Engineer: The target is a response regulator receiver domain-containing protein from Pseudoduganella, possibly just one domain of it. Its site combines a largely hydrophobic helical surface with neighbouring loops.

The target sequence is: MTLPLPRILVVDDNRDAADILAELLTLHGMTARAVYGGAEAIAFAALYEPHLVLLDLGMPEVDGYAVARALRSQPGNQPYIVALTAWDDVATQVRVREAGFNRHVAKPSSLPAILRIIGEHAKVAPDGARAEEPAAPPGGQPPVAG

The starting minibinder, 66 residues long, is: SRRERRRRERERRRRMEQIEEYYDFDARRQAAEERGPDSADLALSEEEEEYMERMLARLKRLLRAR

The two are predicted to dock like this:
């Protein structure tokens, strides 16, 4: 795969966690940036134009739900937004969906799971999805791939 | 040169493995802290915490943690 990978934004008020994850993604060949609060994330997203946002839900002042709603209200490019959450219960899943997240990852968040989500979001087909992409989105699937 | 590129690649791989190891420990710790006693099997041992602290200090110097 020689095409450029998408721009990733990591949002977490824990600076060490955000910096570590962003560096880890950078070492895996991605473009990744870390921001440490919801207001900063909203402002920076307009400039950075991320394709995918990894967003921690546990931020104390500007929670991740508010950030997701704000990003969804911005005009133009809509990023794929992934919630990072300690809980995977139904109440959390409902709130995540209602705020406009595309997916959530339960903590402890494995790096392979994060990388898989990023790879699925890239518009370039991976080696295993040559002429046909699997029907992964929730909701309707095409009746027949033709 | 090719030798310099291979050395840089080995160093990058070692750094990546260290960061991945730290990430895995920290992810377990975060989950345990947020879930509380229901996640005791995720808690780090005292030895793992000491190792993790040493690794974090080293990584912060390299990453200029902000």
């Amino acid at each position: 795969m020689t095409l450029p990978l998408p721009r990733i934004l990591v949002v977490d008020d824990n600076r060490d966690a955000a910096d570590i994850l962003a560096e880890l993604l950078t070492l895996h060949g991605m473009t990744a940036r870390a921001v440490y609060g919801g207001a900063e994330a909203i402002a920076f997203a307009a400039l950075y134009e991320p394709h995918l946002v990894l967003l921690d839900l546990g931020m104390p002042e500007v929670d991740g739900y508010a950030v997701a709603r704000a990003l969804r209200s911005q005009p133009g490019n809509q990023p794929y937004i992934v919630a990072l959450t300690a809980w995977d219960d139904v109440a959390t899943q409902v709130r995540v969906r209602e705020a406009g997240f595309n997916r959530h990852v339960a903590k402890p968040s494995s790096l392979p799971a994060i990388l898989r989500i990023i790879g699925e979001h890239a518009k370039v087909a991976p080696d295993g999805a040559r002429a046909e992409e699997p029907a992964a989105p929730p909701g309707g699937q095409p009746p027949v791939a033709g | 040169s090719r030798r310099e590129r291979r050395r840089r690649e080995r160093e990058r791989r070692r750094r990546m493995e260290q960061i991945e190891e730290y990430y895995d420990f920290d992810a377990r710790r975060q989950a345990a802290e947020e879930r509380g006693p229901d996640s005791a099997d995720l808690a780090l041992s005292e030895e793992e915490e000491e190792y993790m602290e040493r690794m974090l200090a080293r990584l912060k110097r390299l990453l200029r943690a902000r």

Analyst: Structures and binding outcomes here are all computed, with nothing measured. The binder's first helix runs from target L24, L27 and H28 toward the loops carrying A86, W87 and K107 to S109. Its second helix meets target D16, I20 and E23. Each mutant is built on and compared with the incumbent, the best design so far.

Engineer: Binder Y23, in the first helix, touches target L21, L24, S109 and L111 and hydrogen-bonds to the S109 backbone. Does Y23F retain, exceed or fall short of the starting design's binding?

Analyst: It is predicted to fall short, with no reliable placement on the target. Phenylalanine lacks only the hydroxyl, so that group probably helps anchor this design.

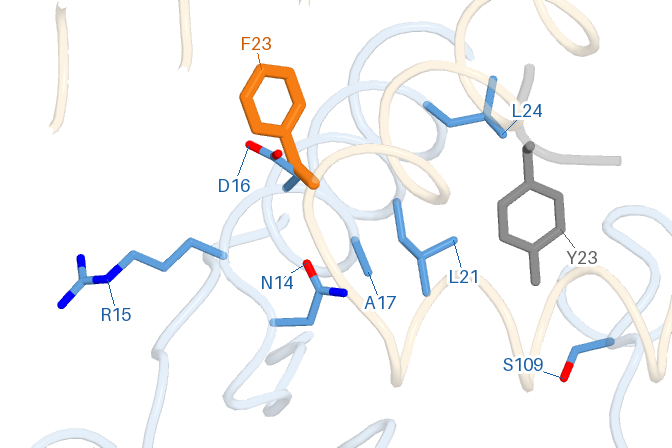
Y23F is overlaid on the earlier pose near target L21, L24 and S109, with the old side chain gray, the new one orange and target residues blue. These views use one predicted model apiece and draw its polar contacts as dashes; the description keeps to bonds found in a majority of the models.

Engineer: Binder M16 touches target L27 and H28, R35 touches target W87 and hydrogen-bonds to the A86 and K107 backbones, and loop residue L42 grazes target P108. Is M16F+R35Q+L42I better, worse or a tie?

Analyst: Worse, by prediction, and its position is uncertain. Shortening R35 could cost those hydrogen bonds, but the three mutations cannot be separated.

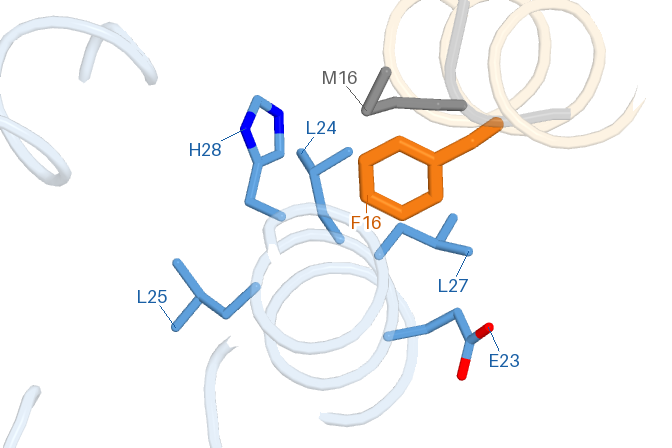
M16F is overlaid on the earlier pose near target L24, L27 and H28.

Engineer: Binder A27, in the first helix, rests against target P108. Does A27Q hold the target more firmly?

Analyst: Yes, far more firmly in the prediction, and it becomes the incumbent. Glutamine keeps that contact and hydrogen-bonds to both backbone and side chain of target S109. Binder Y23 also gains a bond to that serine. The longer, polar side chain likely reaches partners that alanine cannot.

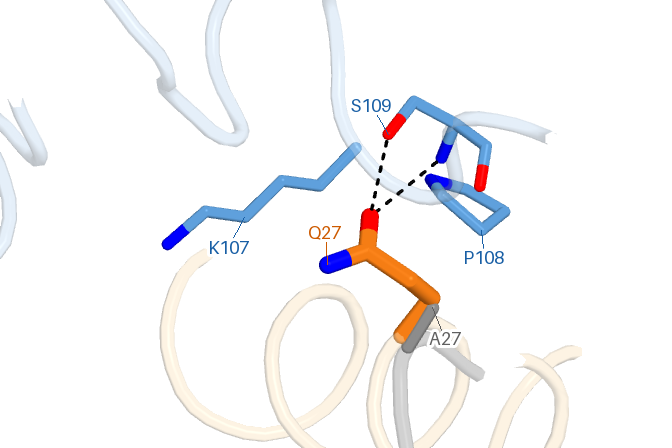
A27Q is shown with target K107, P108 and S109.

Engineer: One turn along, binder A31 lies against target K107. Would you expect A31N to help engagement?

Analyst: No, it should hinder engagement severely. No dependable bound arrangement emerges. The helix probably sits too close to the target loop here to admit a larger, polar group.

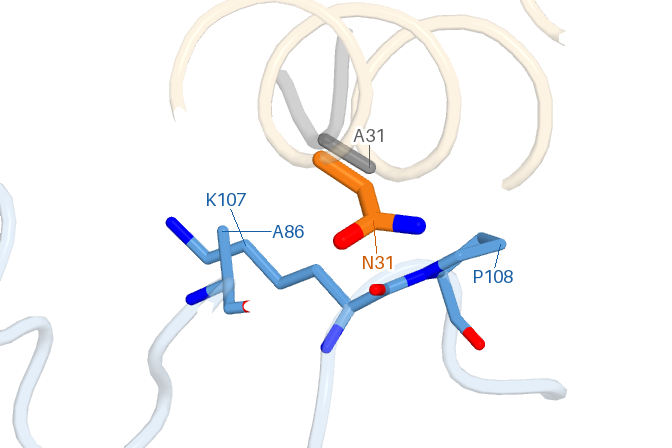
A31N is overlaid on the earlier pose near target A86, K107 and P108.

Engineer: Binder M16 touches target L27 and H28, E20 touches target L111, and terminal R66 forms a salt bridge with target E23. Does M16H+E20V+R66P retain, exceed or fall short of the incumbent's binding?

Analyst: It retains the predicted binding, so the incumbent stays. Histidine keeps both contacts and hydrogen-bonds to target H28, valine only brushes target L24 and L111, and proline loses the salt bridge. Gains and losses may cancel, or each may be small.

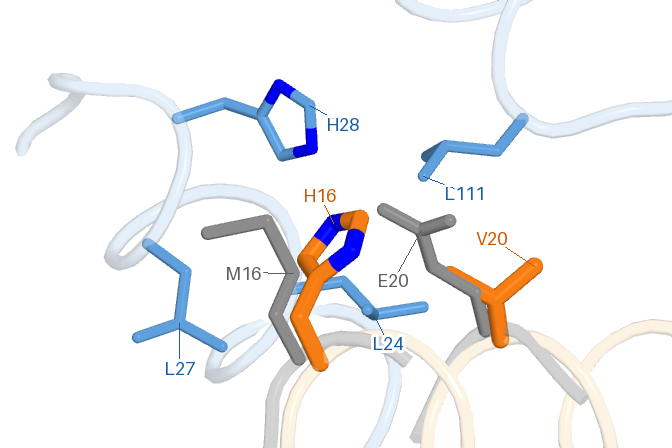
M16H+E20V is shown with target L24, L27, H28 and L111.

Engineer: Binder R15 has no stable contact, Y22 touches target I20, and R35 hydrogen-bonds to the backbones of target A86 and K107. How would you tag R15L+Y22W+R35K: better, worse or tie?

Analyst: Better in the prediction, and all three carry forward. Leucine reaches target L27, tryptophan covers target A17 and I20, and lysine lies against target A86 and W87 without the backbone bonds. Broader hydrophobic coverage plausibly helps, though no single mutation can take the credit.

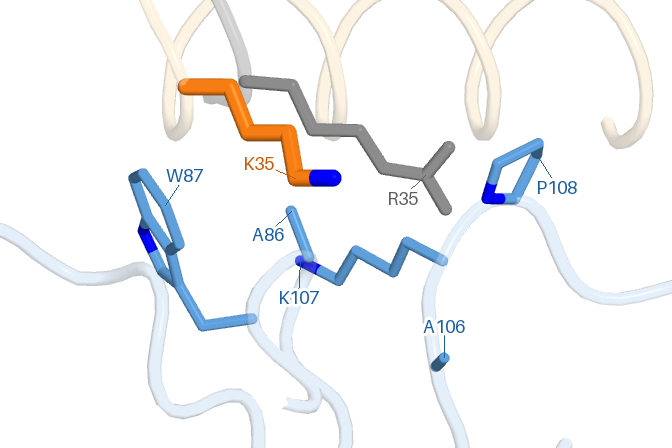
R35K is shown with target A86, W87 and K107.

Engineer: Binder A31 touches target K107, and L42 touches target P108. Binder E34 sits near the like charge of target D56, but forms a salt bridge with K107 and hydrogen bonds with A86 and W87. Does A31L+E34N+L42E bind more firmly?

Analyst: No, far less firmly as modelled, with no trustworthy placement. Leucine may crowd position 31, as suspected for asparagine. Removing the salt bridge and putting a charge beside the target's proline could also contribute.

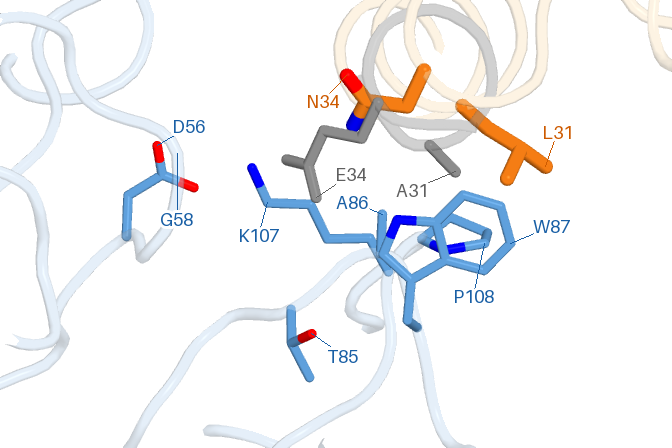
A31L+E34N is shown with target D56, A86, W87 and K107.

Engineer: Binder L63, in the second helix, leans on target E23. Should L63R help engagement?

Analyst: No, predicted engagement seems unaffected, and leucine stays. Arginine keeps the contact and adds a salt bridge to target E23. Such a pair may only repay the cost of shedding water and ordering a flexible side chain.

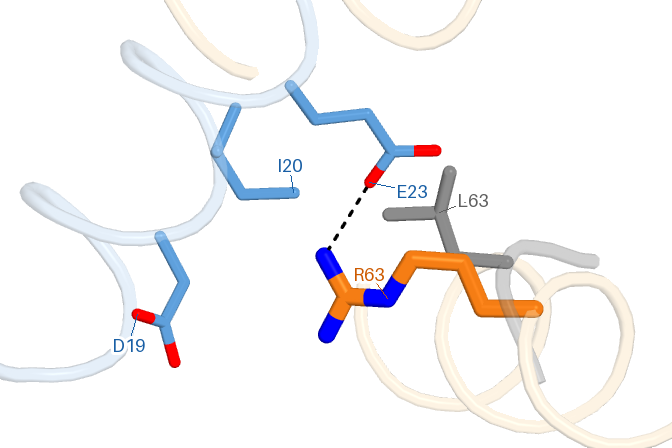
L63R is shown with target D19, I20 and E23.

Engineer: Binder M16 now touches target L24, L27 and H28. Does M16H alone match, exceed or fall short of the incumbent?

Analyst: It matches it in predicted binding and is not adopted. Histidine keeps target L27 and H28 but loses L24, which binder Y23 picks up, perhaps compensating.

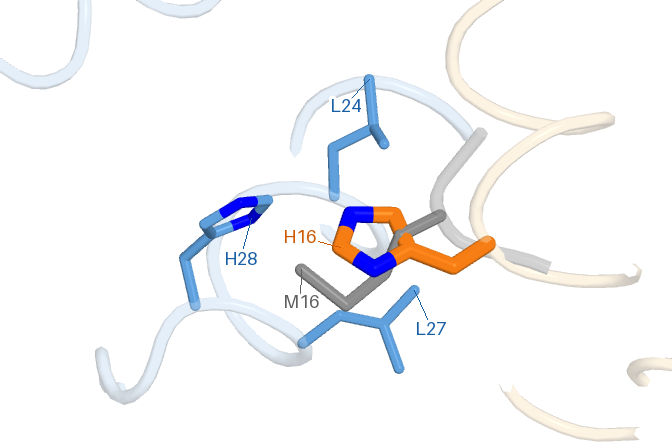
M16H is shown with target L24, L27 and H28.

Engineer: Binder Y51, in the second helix, makes no lasting target contact. Is Y51R better, worse or a tie?

Analyst: A predicted tie, leaving the incumbent in place. Arginine makes no lasting contact either, which probably explains the indifference.

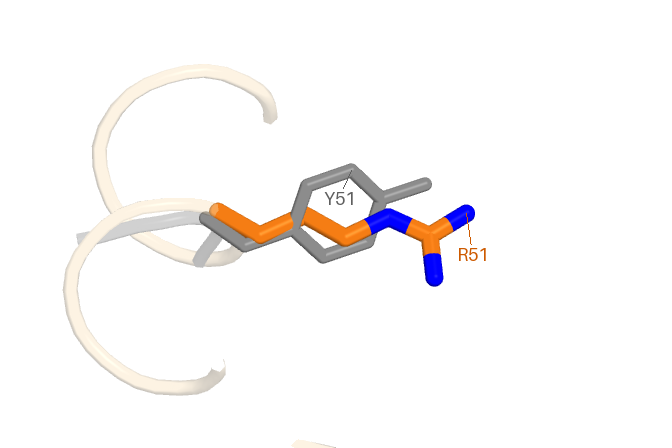
Y51R is shown with no target residue close enough to draw.

Engineer: Binder Q30, in the first helix, touches and hydrogen-bonds to target K107. Does Q30S leave the target more firmly bound?

Analyst: Yes, more firmly by prediction, making it the incumbent. Serine keeps the hydrogen bond. Binder E34 gains a bond to target T85, and binder E20 reaches target P112, although binder Y23 and Q27 lose bonds to the target's S109 side chain. The smaller residue may let the helix settle differently against the loops.

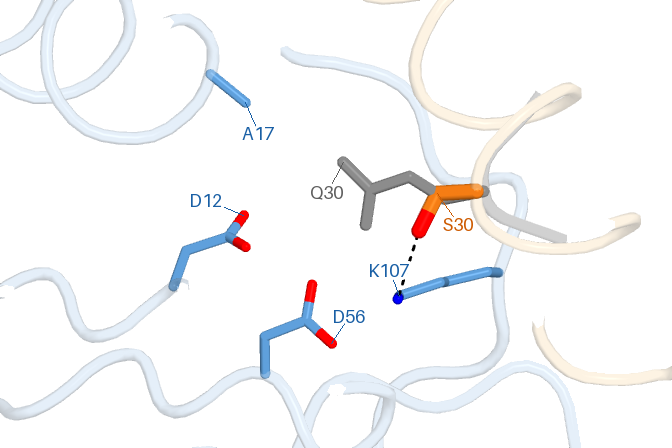
Q30S is shown with target D12, A17, D56 and K107.

Engineer: Binder E20 touches target L111 and P112, Y23 touches target L111, and E34 pairs with target K107 while bonding to T85 and A86. Would you expect E20K+Y23W+E34R to help?

Analyst: No, it should hinder binding greatly. Tryptophan reaches target L21, L111 and I114 and bonds to the S109 backbone, but lysine keeps only target L111, and arginine merely touches target A86 and W87. Reversing the charge beside target K107 is a likely cause, though it is not isolated.

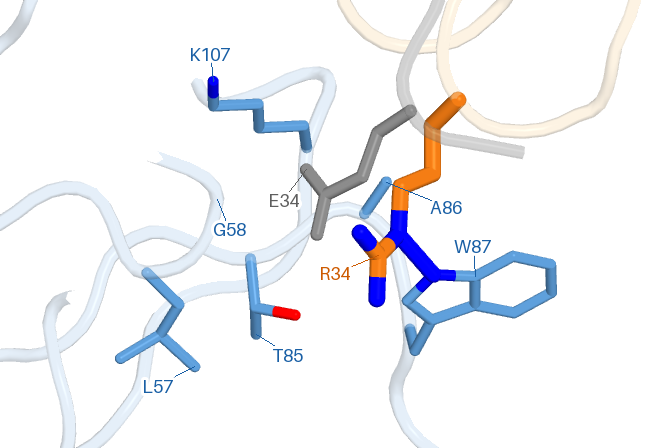
E34R is shown with target T85, A86, W87 and K107.

Engineer: Binder R66, at the chain's end, now only grazes target L27. Does R66I retain, exceed or fall short of the incumbent's binding?

Analyst: It retains the computed binding and is not kept. Isoleucine grazes the same residue, suggesting that this end contributes little.

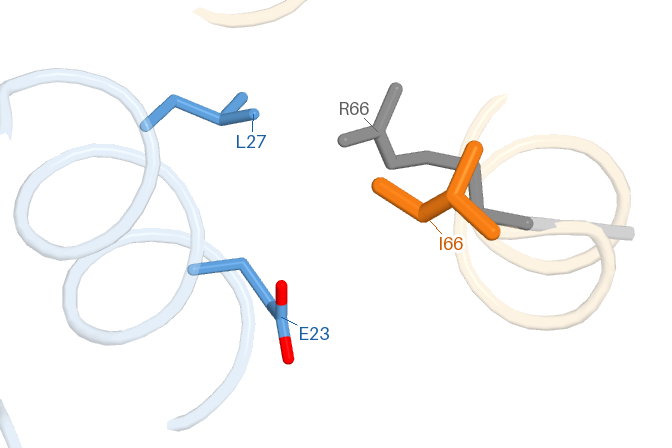
R66I is shown with target E23 and L27.

Engineer: Binder L63 still leans on target E23. With Q30S in place, is L63R better, worse or a tie?

Analyst: Worse, in this prediction. Arginine touches target E23 but forms its salt bridge with D19. Binder M16, I19 and E20 lose contact with target L24, I20 and P112 respectively, although bonds to target S109 return. A shift in first-helix packing may outweigh the new pair, and arginine brings no gain in either background.

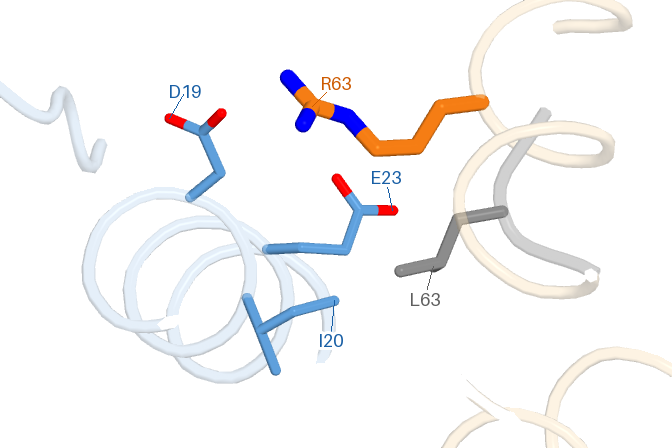
L63R is shown beside target D19, I20 and E23.

Engineer: Binder L59, in the second helix, just brushes target I20. Does L59I give a firmer hold?

Analyst: No, the modelled hold is about as firm, so leucine remains. Isoleucine meets target I20 more fully, and binder Q27 regains a bond to target S109, but these apparently add little.

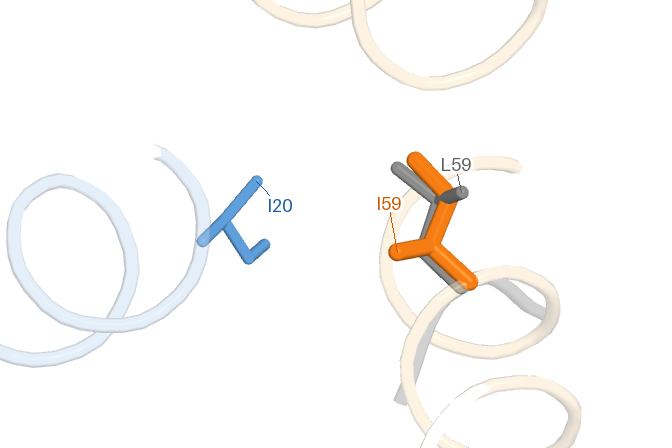
L59I is shown with target I20.

Engineer: Binder M16 still sits against target L24, L27 and H28. Would you expect M16R to aid engagement?

Analyst: No, it should hinder it. Arginine touches the same residues, while binder E20 loses target P112 and binder R66 pairs with target E23. The contacts give no clear explanation. This leucine-rich patch may tolerate methionine or a largely neutral histidine better than a full charge.

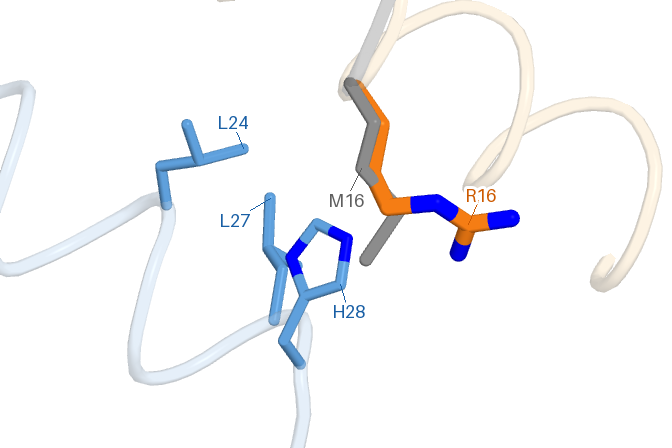
M16R is shown with target L24, L27 and H28.

Engineer: Binder P37 lies in a loop without persistent target contact. Does P37G retain, exceed or fall short of the incumbent's binding?

Analyst: It is predicted to retain it, and the incumbent stands. Glycine also stays off the target, so proline's rigidity seems dispensable here.

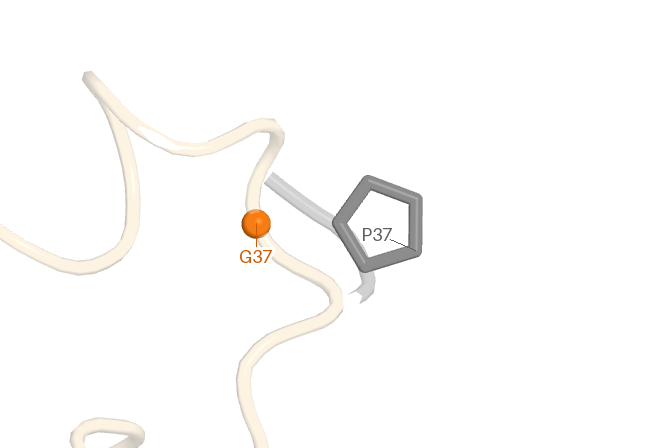
P37G is shown with the old binder overlaid on the new pose and no target residue close enough to draw.

Engineer: Which design is best overall?

Analyst: The one carrying R15L+Y22W+A27Q+Q30S+R35K. It is predicted to bind far better than the start, with a confidently modelled interface.

Its sequence is: SRRERRRRERERRRLMEQIEEWYDFDQRRSAAEEKGPDSADLALSEEEEEYMERMLARLKRLLRAR

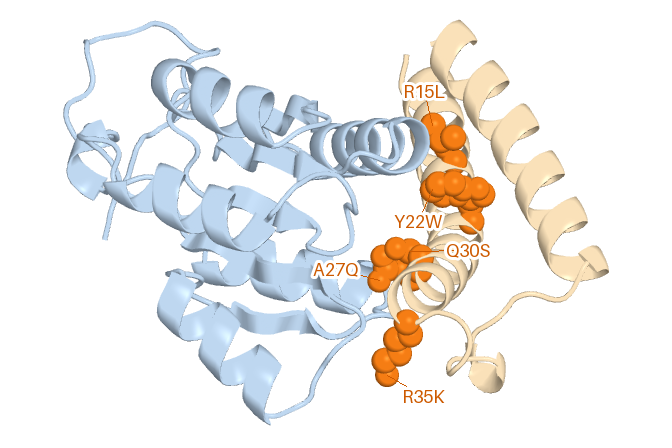
The whole final complex shows the target in pale blue and the binder in pale orange, with side chains that differ from the start as orange spheres.

Engineer: What does this target want from a binder?

Analyst: The predictions favor a helix with a hydrophobic stretch followed by well-placed polar groups. Binder L15, M16, I19, W22 and Y23 cover target A17, I20, L24, L27 and L111, with tyrosine preferred over phenylalanine at 23, at least in the starting design.

Against the loops, they favor glutamine at binder 27 to reach the target's S109 backbone, serine at 30 to bond with target K107, and a small alanine at 31. Glutamate at binder 34 pairs with target K107, and lysine at 35 lies on target A86 and W87, though the evidence for both comes from combined mutations.

They argue against larger residues at binder 31, arginine at 16 and, less certainly, losing the negative charge at 34. Added salt bridges from binder 63 bring no predicted benefit, while positions 37, 51, 59 and 66 tolerate the mutations tried without improving.